The starting design was a 67-residue minibinder, modelled against an endonuclease from Lentzea with its second helix lying across the target's surface and its first strand running alongside a target loop.

Target sequence: MTSAGFDAKFLGTAAGIPVLTEPGAADAVELDGSTTIDYTHFSLAMSKSRKFASWVAWNIDGGEMKALSRSNIPFVKDKRIPAEFQTGDELYRGNRLDRGHLARRADLCWGPKTEAQKANRDSFFFTNITPQMDDFNQSTKEGLWGRLENAVLADVDVDDLKVSVYGGPVFNADDRVFRGVAIPREFYKAIAFVVDGELRCSAFLLTQNIILAEALDLDEFRVFQVSLTELEKRVSLTFPAELHAADTASVQLLDETERKPLDSLADIRW

Starting binder: MRREFNFTPEELREVYKKIVEGLNKPNLSPEERVELYAQLEEFSEYLPDDIFAEVDRKTGKFKLVEV

This is the structural model for those sequences.
């Protein structure tokens, strides 16, 4: 079988892709009658107006990982999709915005070498990329946010070492516009896995503190563990019922302002 | 901004070997394992295309592969 894309049964039980809701559904790029665009080990949907993915879903096989070199792989637009609905070098060239993977390159490189190499190359399609500030956002890559997938694999006895991840930007109406592109400043991630035959899903929101517009004193990123129901209030997505039933943060808080950001990996409810 | 390390190719290979050896140690704490995974991922970006680390599913151990 040569099927590409996210495998909704990767974990041995159903853990499907999210469904776009309005206004996101009307704003989605279509390819061959579908809003789901498939790559090796991941799938995504694109926003026409924002020119970034609305969601990315990917599979991680921790038992078959290959730590491959990224050298000489160019970032490219996906020719299956109109170029005007993608953000490429016109944004990133000649400035300090970095090209950040939504589905992490290291997460995708598993399986037989040829397949892992294809996943490595596919991860560089601009459909899988969002801008992040140079040096300003470096702490997210080396901090809690960038380590969530490895944390679940290190801290939890995950069946078969298999994980499915969902992520993307939160599209805020007040996102700053640069070179005609509204730049996301918030991101979400949901991690699905199985422990002793039982599906679990843990969701997270990366948000900047009310940054006073000064990068130097406000490079405070806050990661919150949130329920999928809370996440759905921030994004035009509905997650499948099986993920809601598996939500590790389903206990309601009395007041959202009482929710504390995560200080360390040990604070996570898996 | 990328790291500014003056590693020779031989030095990079030795650092990578040490990371792989560390990942294979028994009784790693979750924190140690996460850190070593992060180092492995970071250093793989500097290596030539003809070397990589992979997991042996049977043993759960990492090994270095040269092409």
């Amino acid at each position: 079988m040569t099927s590409a894309g996210f495998d909704a049964k990767f974990l041995g039980t159903a853990a499907g892709i999210p469904v776009l809701t309005e206004p996101g559904a009307a704003d989605a790029v279509e390819l061959d009658g579908s809003t789901t665009i498939d790559y090796t080990h991941f799938s995504l949907a694109m926003s026409k107006s924002r020119k970034f993915a609305s969601w990315v879903a990917w599979n991680i096989d921790g038992g078959e990982m290959k730590a491959l070199s990224r050298s000489n792989i160019p970032f490219v637009k996906d020719k299956r999709i109109p170029a005007e609905f993608q953000t490429g070098d016109e944004l990133y060239r000649g400035n300090r915005l970095d090209r950040g993977h939504l589905a992490r390159r290291a997460d995708l490189c598993w399986g037989p070498k040829t397949e892992a190499q294809k996943a490595n190359r596919d991860s560089f399609f601009f459909t899988n990329i969002t801008p992040q500030m140079d040096d300003f956002n470096q702490s997210t890559k080396e901090g809690l946010w960038g380590r969530l997938e490895n944390a679940v694999l290190a801290d939890v006895d995950v069946d078969d070492l298999k994980v499915s991840v969902y992520g993307g930007p939160v599209f805020n109406a007040d996102d700053r516009v640069f070179r005609g592109v509204a730049i996301p400043r918030e991101f979400y991630k949901a991690i699905a896995f199985v422990v002793d035959g039982e599906l679990r899903c843990s969701a997270f929101l990366l948000t900047q503190n009310i940054i006073l517009a000064e990068a130097l004193d406000l490079d405070e990123f806050r990661v919150f563990q949130v329920s999928l129901t809370e996440l759905e209030k921030r994004v035009s997505l509905t997650f499948p019922a099986e993920l809601h039933a598996a939500d590790t943060a389903s206990v309601q808080l009395l007041d959202e302002t009482e929710r504390k950001p995560l200080d360390s990996l040990a604070d996570i409810r898996w | 901004m990328r790291r500014e390390f003056n590693f020779t190719p031989e030095e990079l290979r030795e650092v990578y070997k040490k990371i792989v050896e560390g990942l294979n140690k028994p009784n790693l704490s979750p924190e140690e394992r996460v850190e070593l995974y992060a180092q492995l991922e970071e250093f793989s970006e500097y290596l030539p295309d003809d070397i990589f680390a992979e997991v042996d599913r049977k043993t759960g151990k990492f090994k270095l592969v040269e092409v």

The binder's second helix met the target around Arg104 to Ala106 and Arg147 to Asp155. Its strand and flanking loops followed the target from Asp61 to Ser71, making backbone hydrogen bonds to Met65, Ala67 and Ser69. All structures here were predicted, and every outcome came from comparing computed interface scores, with nothing measured. Each mutant was a change to the running best binder and was judged against it.

The first mutant combined F52R and V67T. Binder Phe52, in the first strand, rested against target Lys66, Leu68 and Lys113, while the loop residue Val67 only grazed that last lysine. The pair was computed to be highly unfavorable, and no reliable pose emerged. An arginine between two lysines may have been repelled, though the two substitutions were not separated.

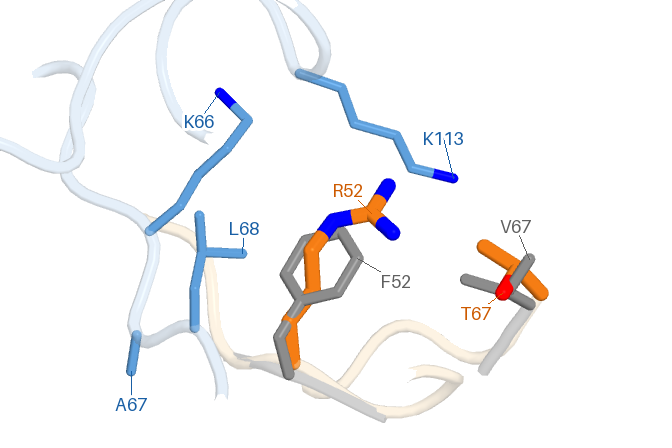
F52R and V67T near target Lys66, Leu68 and Lys113, with old side chains gray, new ones orange and target residues blue. In every panel, a dashed line is a polar contact in that particular model; some don't hold up in repeat predictions, and the text doesn't count them.

F52I replaced the same ring, on its own, with a branched aliphatic group. The modelled interaction got much weaker. Isoleucine reached the same three target residues, but binder Tyr16 lost its hydrogen bond to the backbone of target Ala67. The site may need a broad, flat ring as well as hydrophobicity.

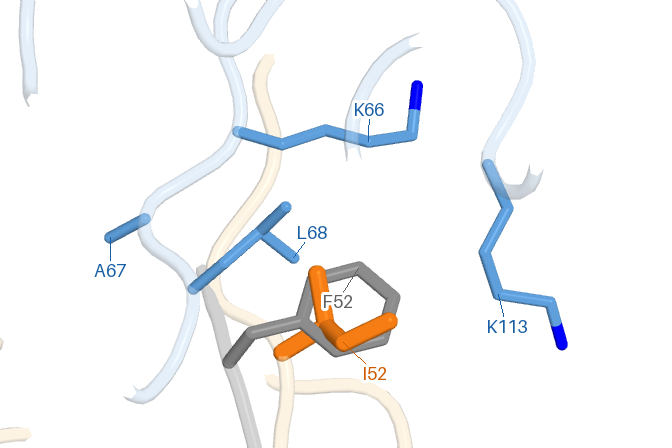
F52I beside target Lys66, Leu68 and Lys113.

Next came S44L with R57S. Ser44, on the binder's second helix, touched target Ala67 and hydrogen bonded to Arg105; binder Arg57, in the loop after the strand, formed salt bridges with target Asp61 and Glu64. This mutant was far inferior by the score and could not be placed with confidence. Two polar anchors had gone at once, so either could have mattered.

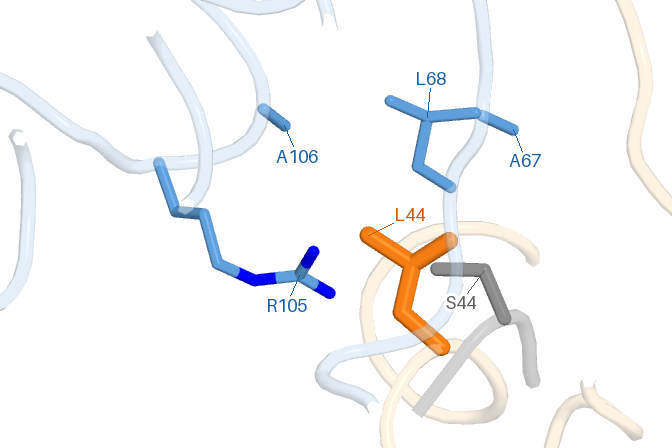
S44L with target Ala67, Leu68, Arg105 and Ala106.

V67E put an acid where the binder's valine had brushed target Lys113. It was computed to be favorable and joined the running best. The glutamate lay against the lysine and formed a salt bridge with it, a plausible source of the gain.

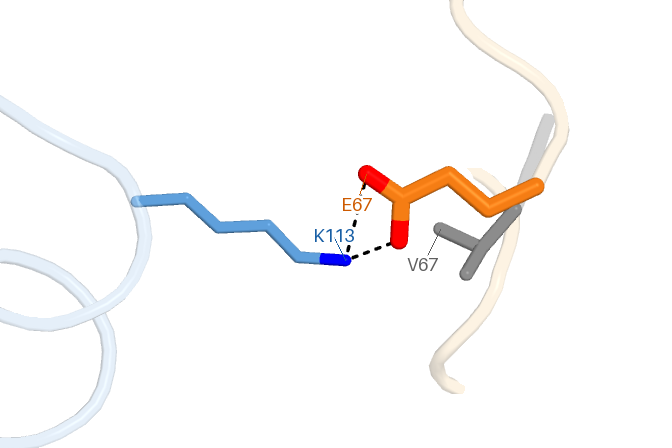
V67E next to target Lys113.

A53P altered a binder strand residue whose backbone hydrogen bonded to that of target Ala67. By the score it was far inferior, and the complex had no dependable pose. Proline lacks an amide hydrogen and restricts the backbone, so it probably disrupted the pairing of the two chains.

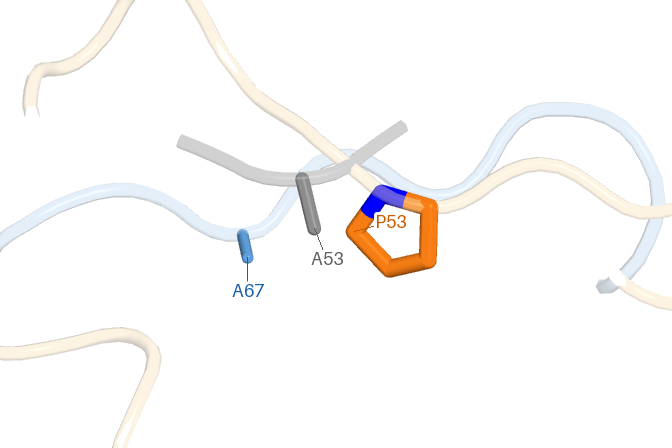
A53P opposite target Ala67.

Another mutant changed that alanine through A53F, and added R57Q at the arginine bridging target Asp61 and Glu64. The modelled interaction weakened sharply. Phe53 kept the backbone bond and leaned on target Ala67, while Gln57 traded both salt bridges for a hydrogen bond to the backbone of target Gly63. Contacts also shifted around binder Leu47 and Asp49. Added bulk, lost charge or both could have been responsible.

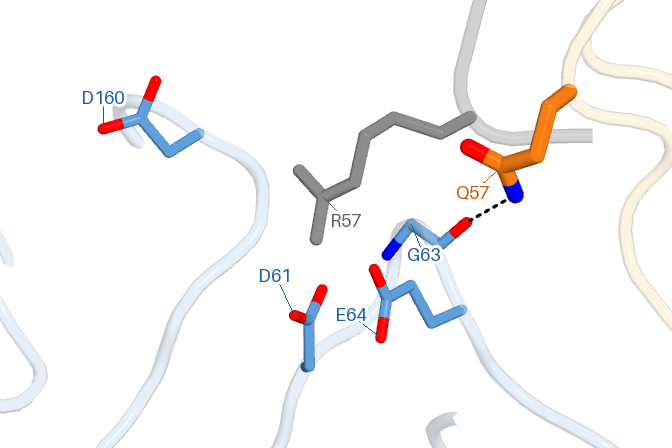
R57Q near target Asp61, Gly63, Glu64 and Asp160.

E35G removed the glutamate on the binder's second helix that paired with target Arg147. This was computed to be unfavorable. Glycine made no lasting contact, and the cost likely reflected the missing salt bridge, perhaps along with a less stable helix.

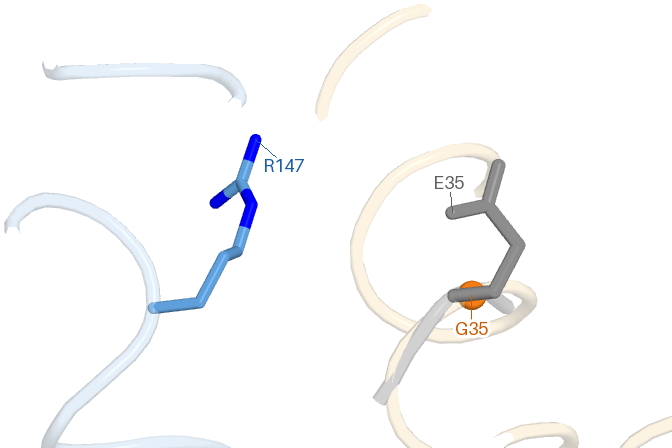
E35G across from target Arg147.

On the same helix, E42F replaced a glutamate that had no consistent contact with the target. The mutant was superior by the score and became the running best. Phe42 made no consistent contact either. Elsewhere, binder Asp49 settled against target Ser71 and binder Val34 left target Asn150, but these shifts did not clearly explain the gain.

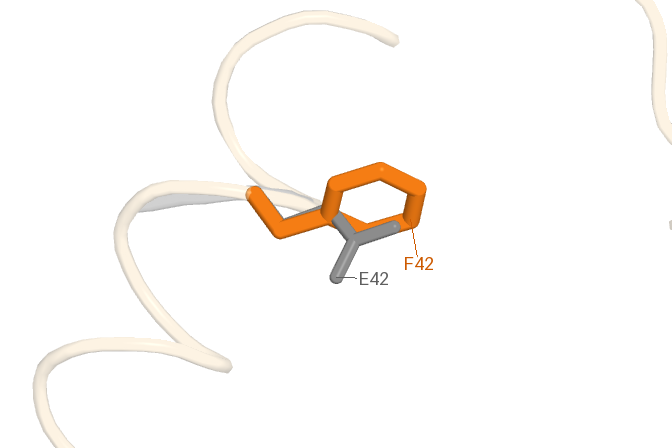
E42F, with no target residue close enough to be drawn.

V55F enlarged a binder strand residue that touched target Gly63 and shared a backbone hydrogen bond with Met65. The score was essentially unchanged, so valine stayed. The ring preserved both contacts and reached target Leu161, while binder Arg57 lost its bridge to target Glu64. Gain and loss may have cancelled.

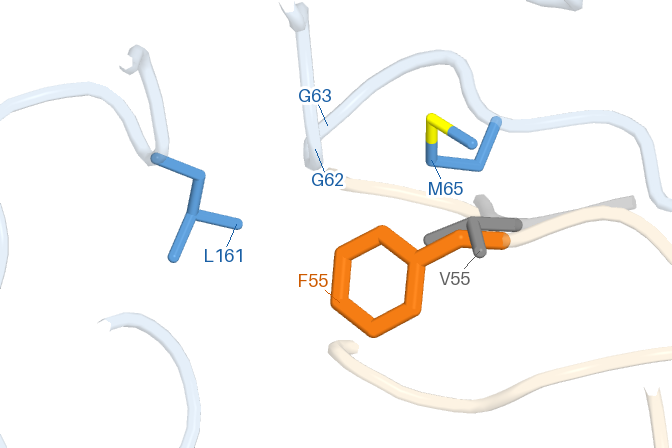
V55F among target Gly62, Gly63, Met65 and Leu161.

R57K swapped one base for another. The binder's arginine now engaged target Asp61, Gly63, Glu64 and the backbone of Asp160. The substitution was computed to be about neutral and was not adopted. Lysine held only the Glu64 salt bridge, suggesting that a positive charge was enough beside this acidic patch.

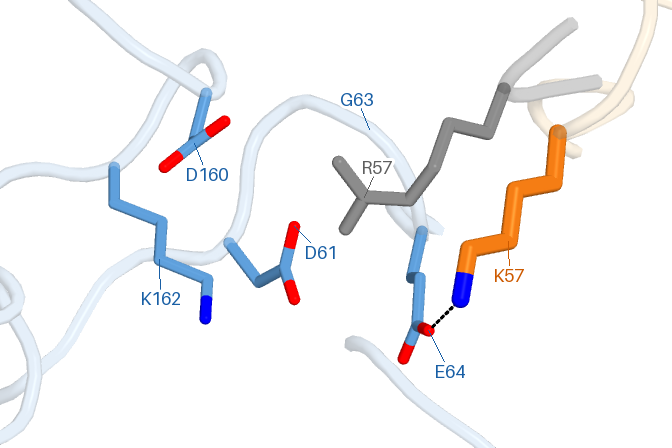
R57K near target Asp61, Glu64 and Asp160.

Y37W and F62W arrived together. Tyr37, on the binder's second helix, lay against target Asn150, and Phe62, in its second strand, had no stable contact. The modelled interaction got stronger, and both were carried forward. Trp37 spread over target Asn150, Leu153 and Ala154, Trp62 reached target Met65, and binder Ser44 gained a hydrogen bond to the backbone of target Leu68. The larger rings may have covered more nonpolar surface, but neither could be credited alone.

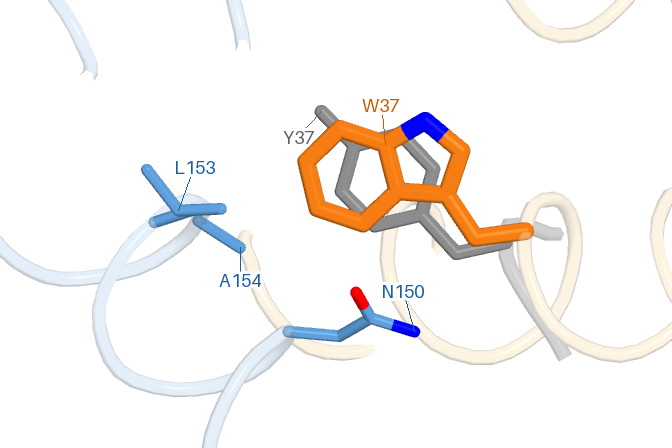
Y37W against target Asn150, Leu153 and Ala154.

V34Q made a polar residue of the helical valine that sat against target Arg147 and Asn150. It proved inferior by the score. Glutamine hydrogen bonded to the Arg147 backbone but lost Asn150, and binder Pro30 slipped off target Ala154. A nonpolar side chain probably seated this end of the helix better.

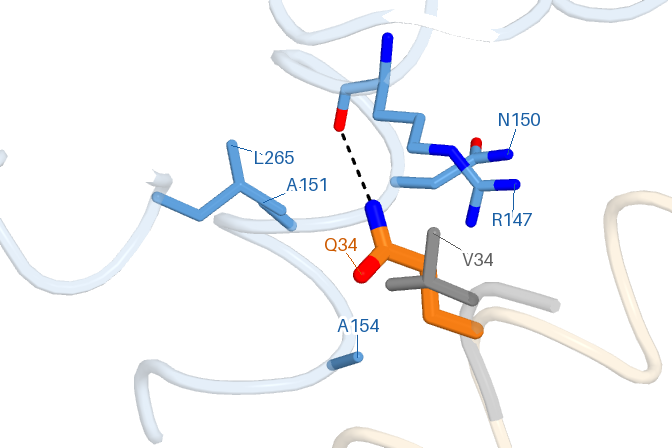
V34Q near target Arg147, Asn150 and Ala151.

S44L was then tested alone. By this point the binder's serine touched target Ala67 and hydrogen bonded to Arg105 and the Leu68 backbone. The modelled interaction got weaker. Leucine contacted Ala67 and Leu68 but made neither hydrogen bond, and that exchange apparently did not pay.

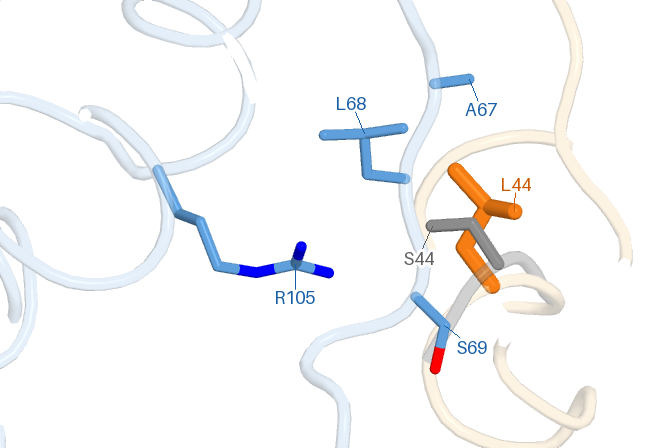
S44L beside target Ala67, Leu68 and Arg105.

S44N offered a polar replacement for the same serine and its two hydrogen bonds. It was computed to be strongly unfavorable. Both bonds vanished despite a new backbone bond to target Arg70, and binder Glu41 switched its salt bridge from target Arg104 to Arg105. Polarity alone seemed insufficient, and serine's small size likely mattered too.

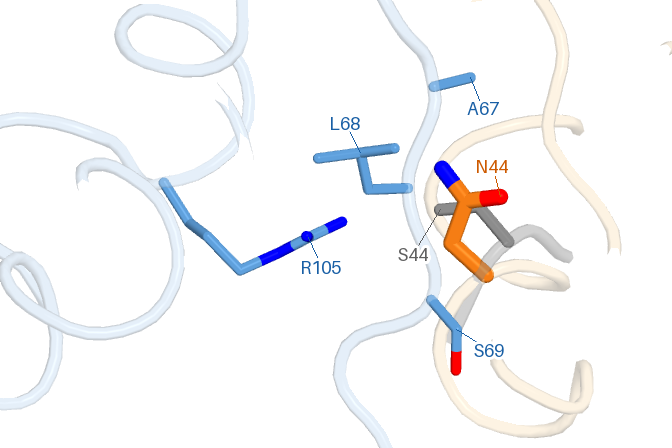
S44N beside target Ala67, Leu68 and Arg105.

V34L and E45D changed two positions on the binder's second helix, where valine met target Arg147 and Asn150 and glutamate rested on target Arg70. The modelled interaction stayed about as strong, and neither was kept. Leu34 touched target Asn150, Ala151 and Leu265, and Asp45 formed salt bridges with target Arg70 and Arg105. Binder Ser44 and Arg57 each lost a hydrogen bond to the target's backbone, possibly offsetting the additions.

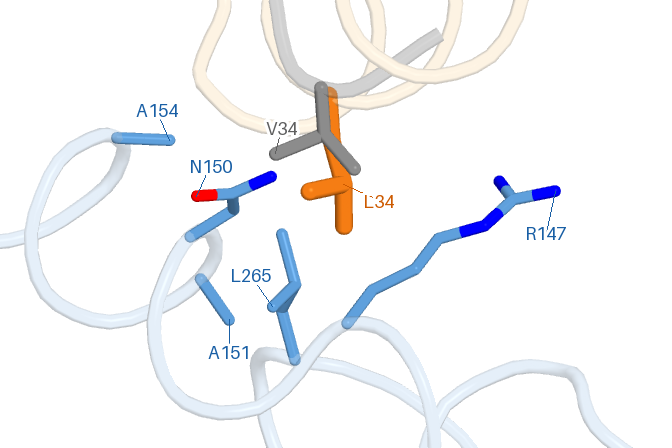
V34L near target Asn150, Ala151 and Leu265.

W37T shrank the binder tryptophan covering target Asn150, Leu153 and Ala154. The score hardly moved, and tryptophan remained. Threonine touched only Asn150, so the ring's wider reach looked dispensable. This hinted that F62W had contributed to the earlier joint gain, without proving it.

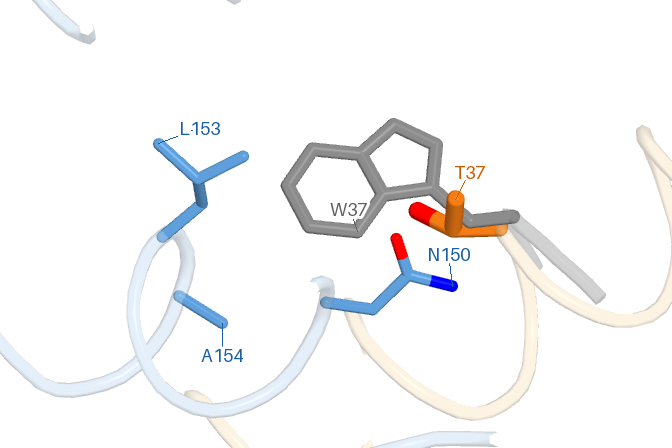
W37T with target Asn150, Leu153 and Ala154.

S44R and E45T replaced neighbors on the binder helix: the serine bonded to target Leu68 and Arg105, and the glutamate against target Arg70. The modelled interaction became far weaker. Arg44 bonded to the backbone of target Ala67, Thr45 made no lasting contact, and binder Tyr16 and Leu47 lost their hydrogen bonds to the target loop. A long cation near the target's arginines may have displaced that loop, although E45T could share the blame.

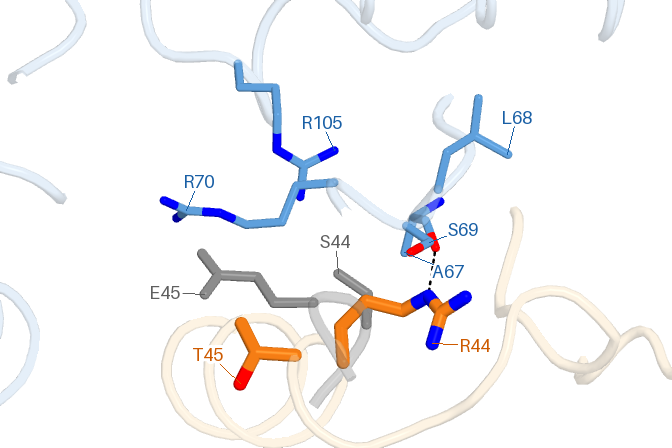
S44R and E45T near target Ala67, Leu68, Arg70 and Arg105.

E45L and E67K removed two binder acids, one against target Arg70 and the other paired with target Lys113. Together they were computed to be roughly neutral, leaving the running best in place. Leu45 only skimmed target Ser69, Arg70 and Arg105, and Lys67 put a like charge near Lys113. The contacts did not explain this tolerance; either the salt bridge mattered less than it had seemed or the leucine compensated.

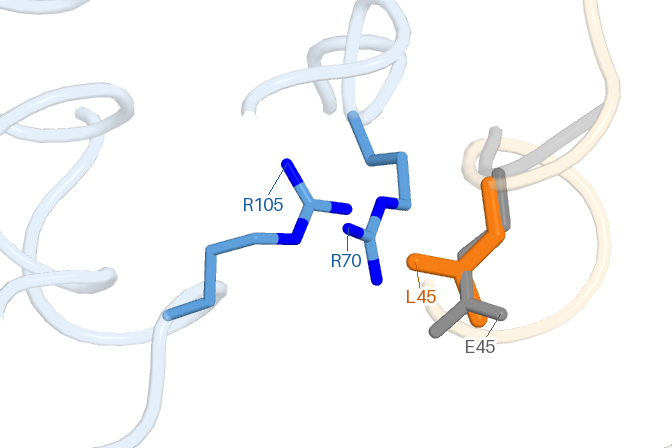
E45L near target Arg70 and Arg105.

The best design overall carried Y37W, E42F, F62W and V67E. It was far superior to the start by the score, and its interface was predicted with confidence.

Final binder: MRREFNFTPEELREVYKKIVEGLNKPNLSPEERVELWAQLEFFSEYLPDDIFAEVDRKTGKWKLVEE

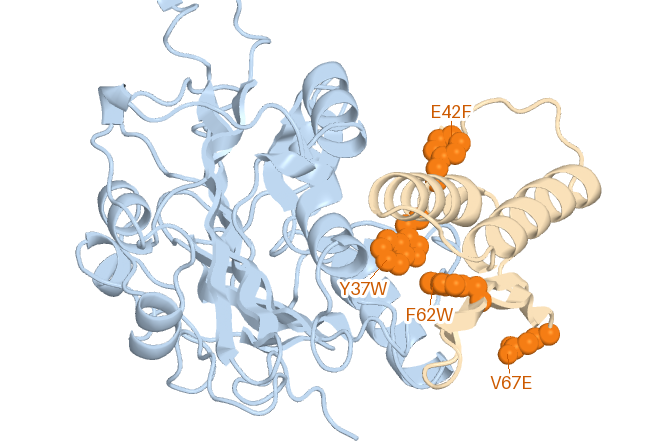
The final complex, with the target pale blue, the binder pale orange and side chains that differ from the start as orange spheres.

For this target, the predictions favored a binder strand paired with the loop at Met65 and Ala67. On the binder, that meant an aromatic Phe52 against target Lys66, Leu68 and Lys113, a small Ala53 with its backbone free to bond, and a positive residue at 57 facing target Glu64. Along the helix, they favored a nonpolar residue at 34, an acid at 35 for target Arg147, and above all the small, hydrogen-bonding Ser44.

Phe42, the pair of tryptophans and Glu67 were also preferred, for less certain reasons, while binder positions 37 and 55 tolerated changes in size. The predictions argued against enlarging position 44, giving up the ring at 52, placing proline at 53, putting glutamine at 34 or stripping the side chain from 35.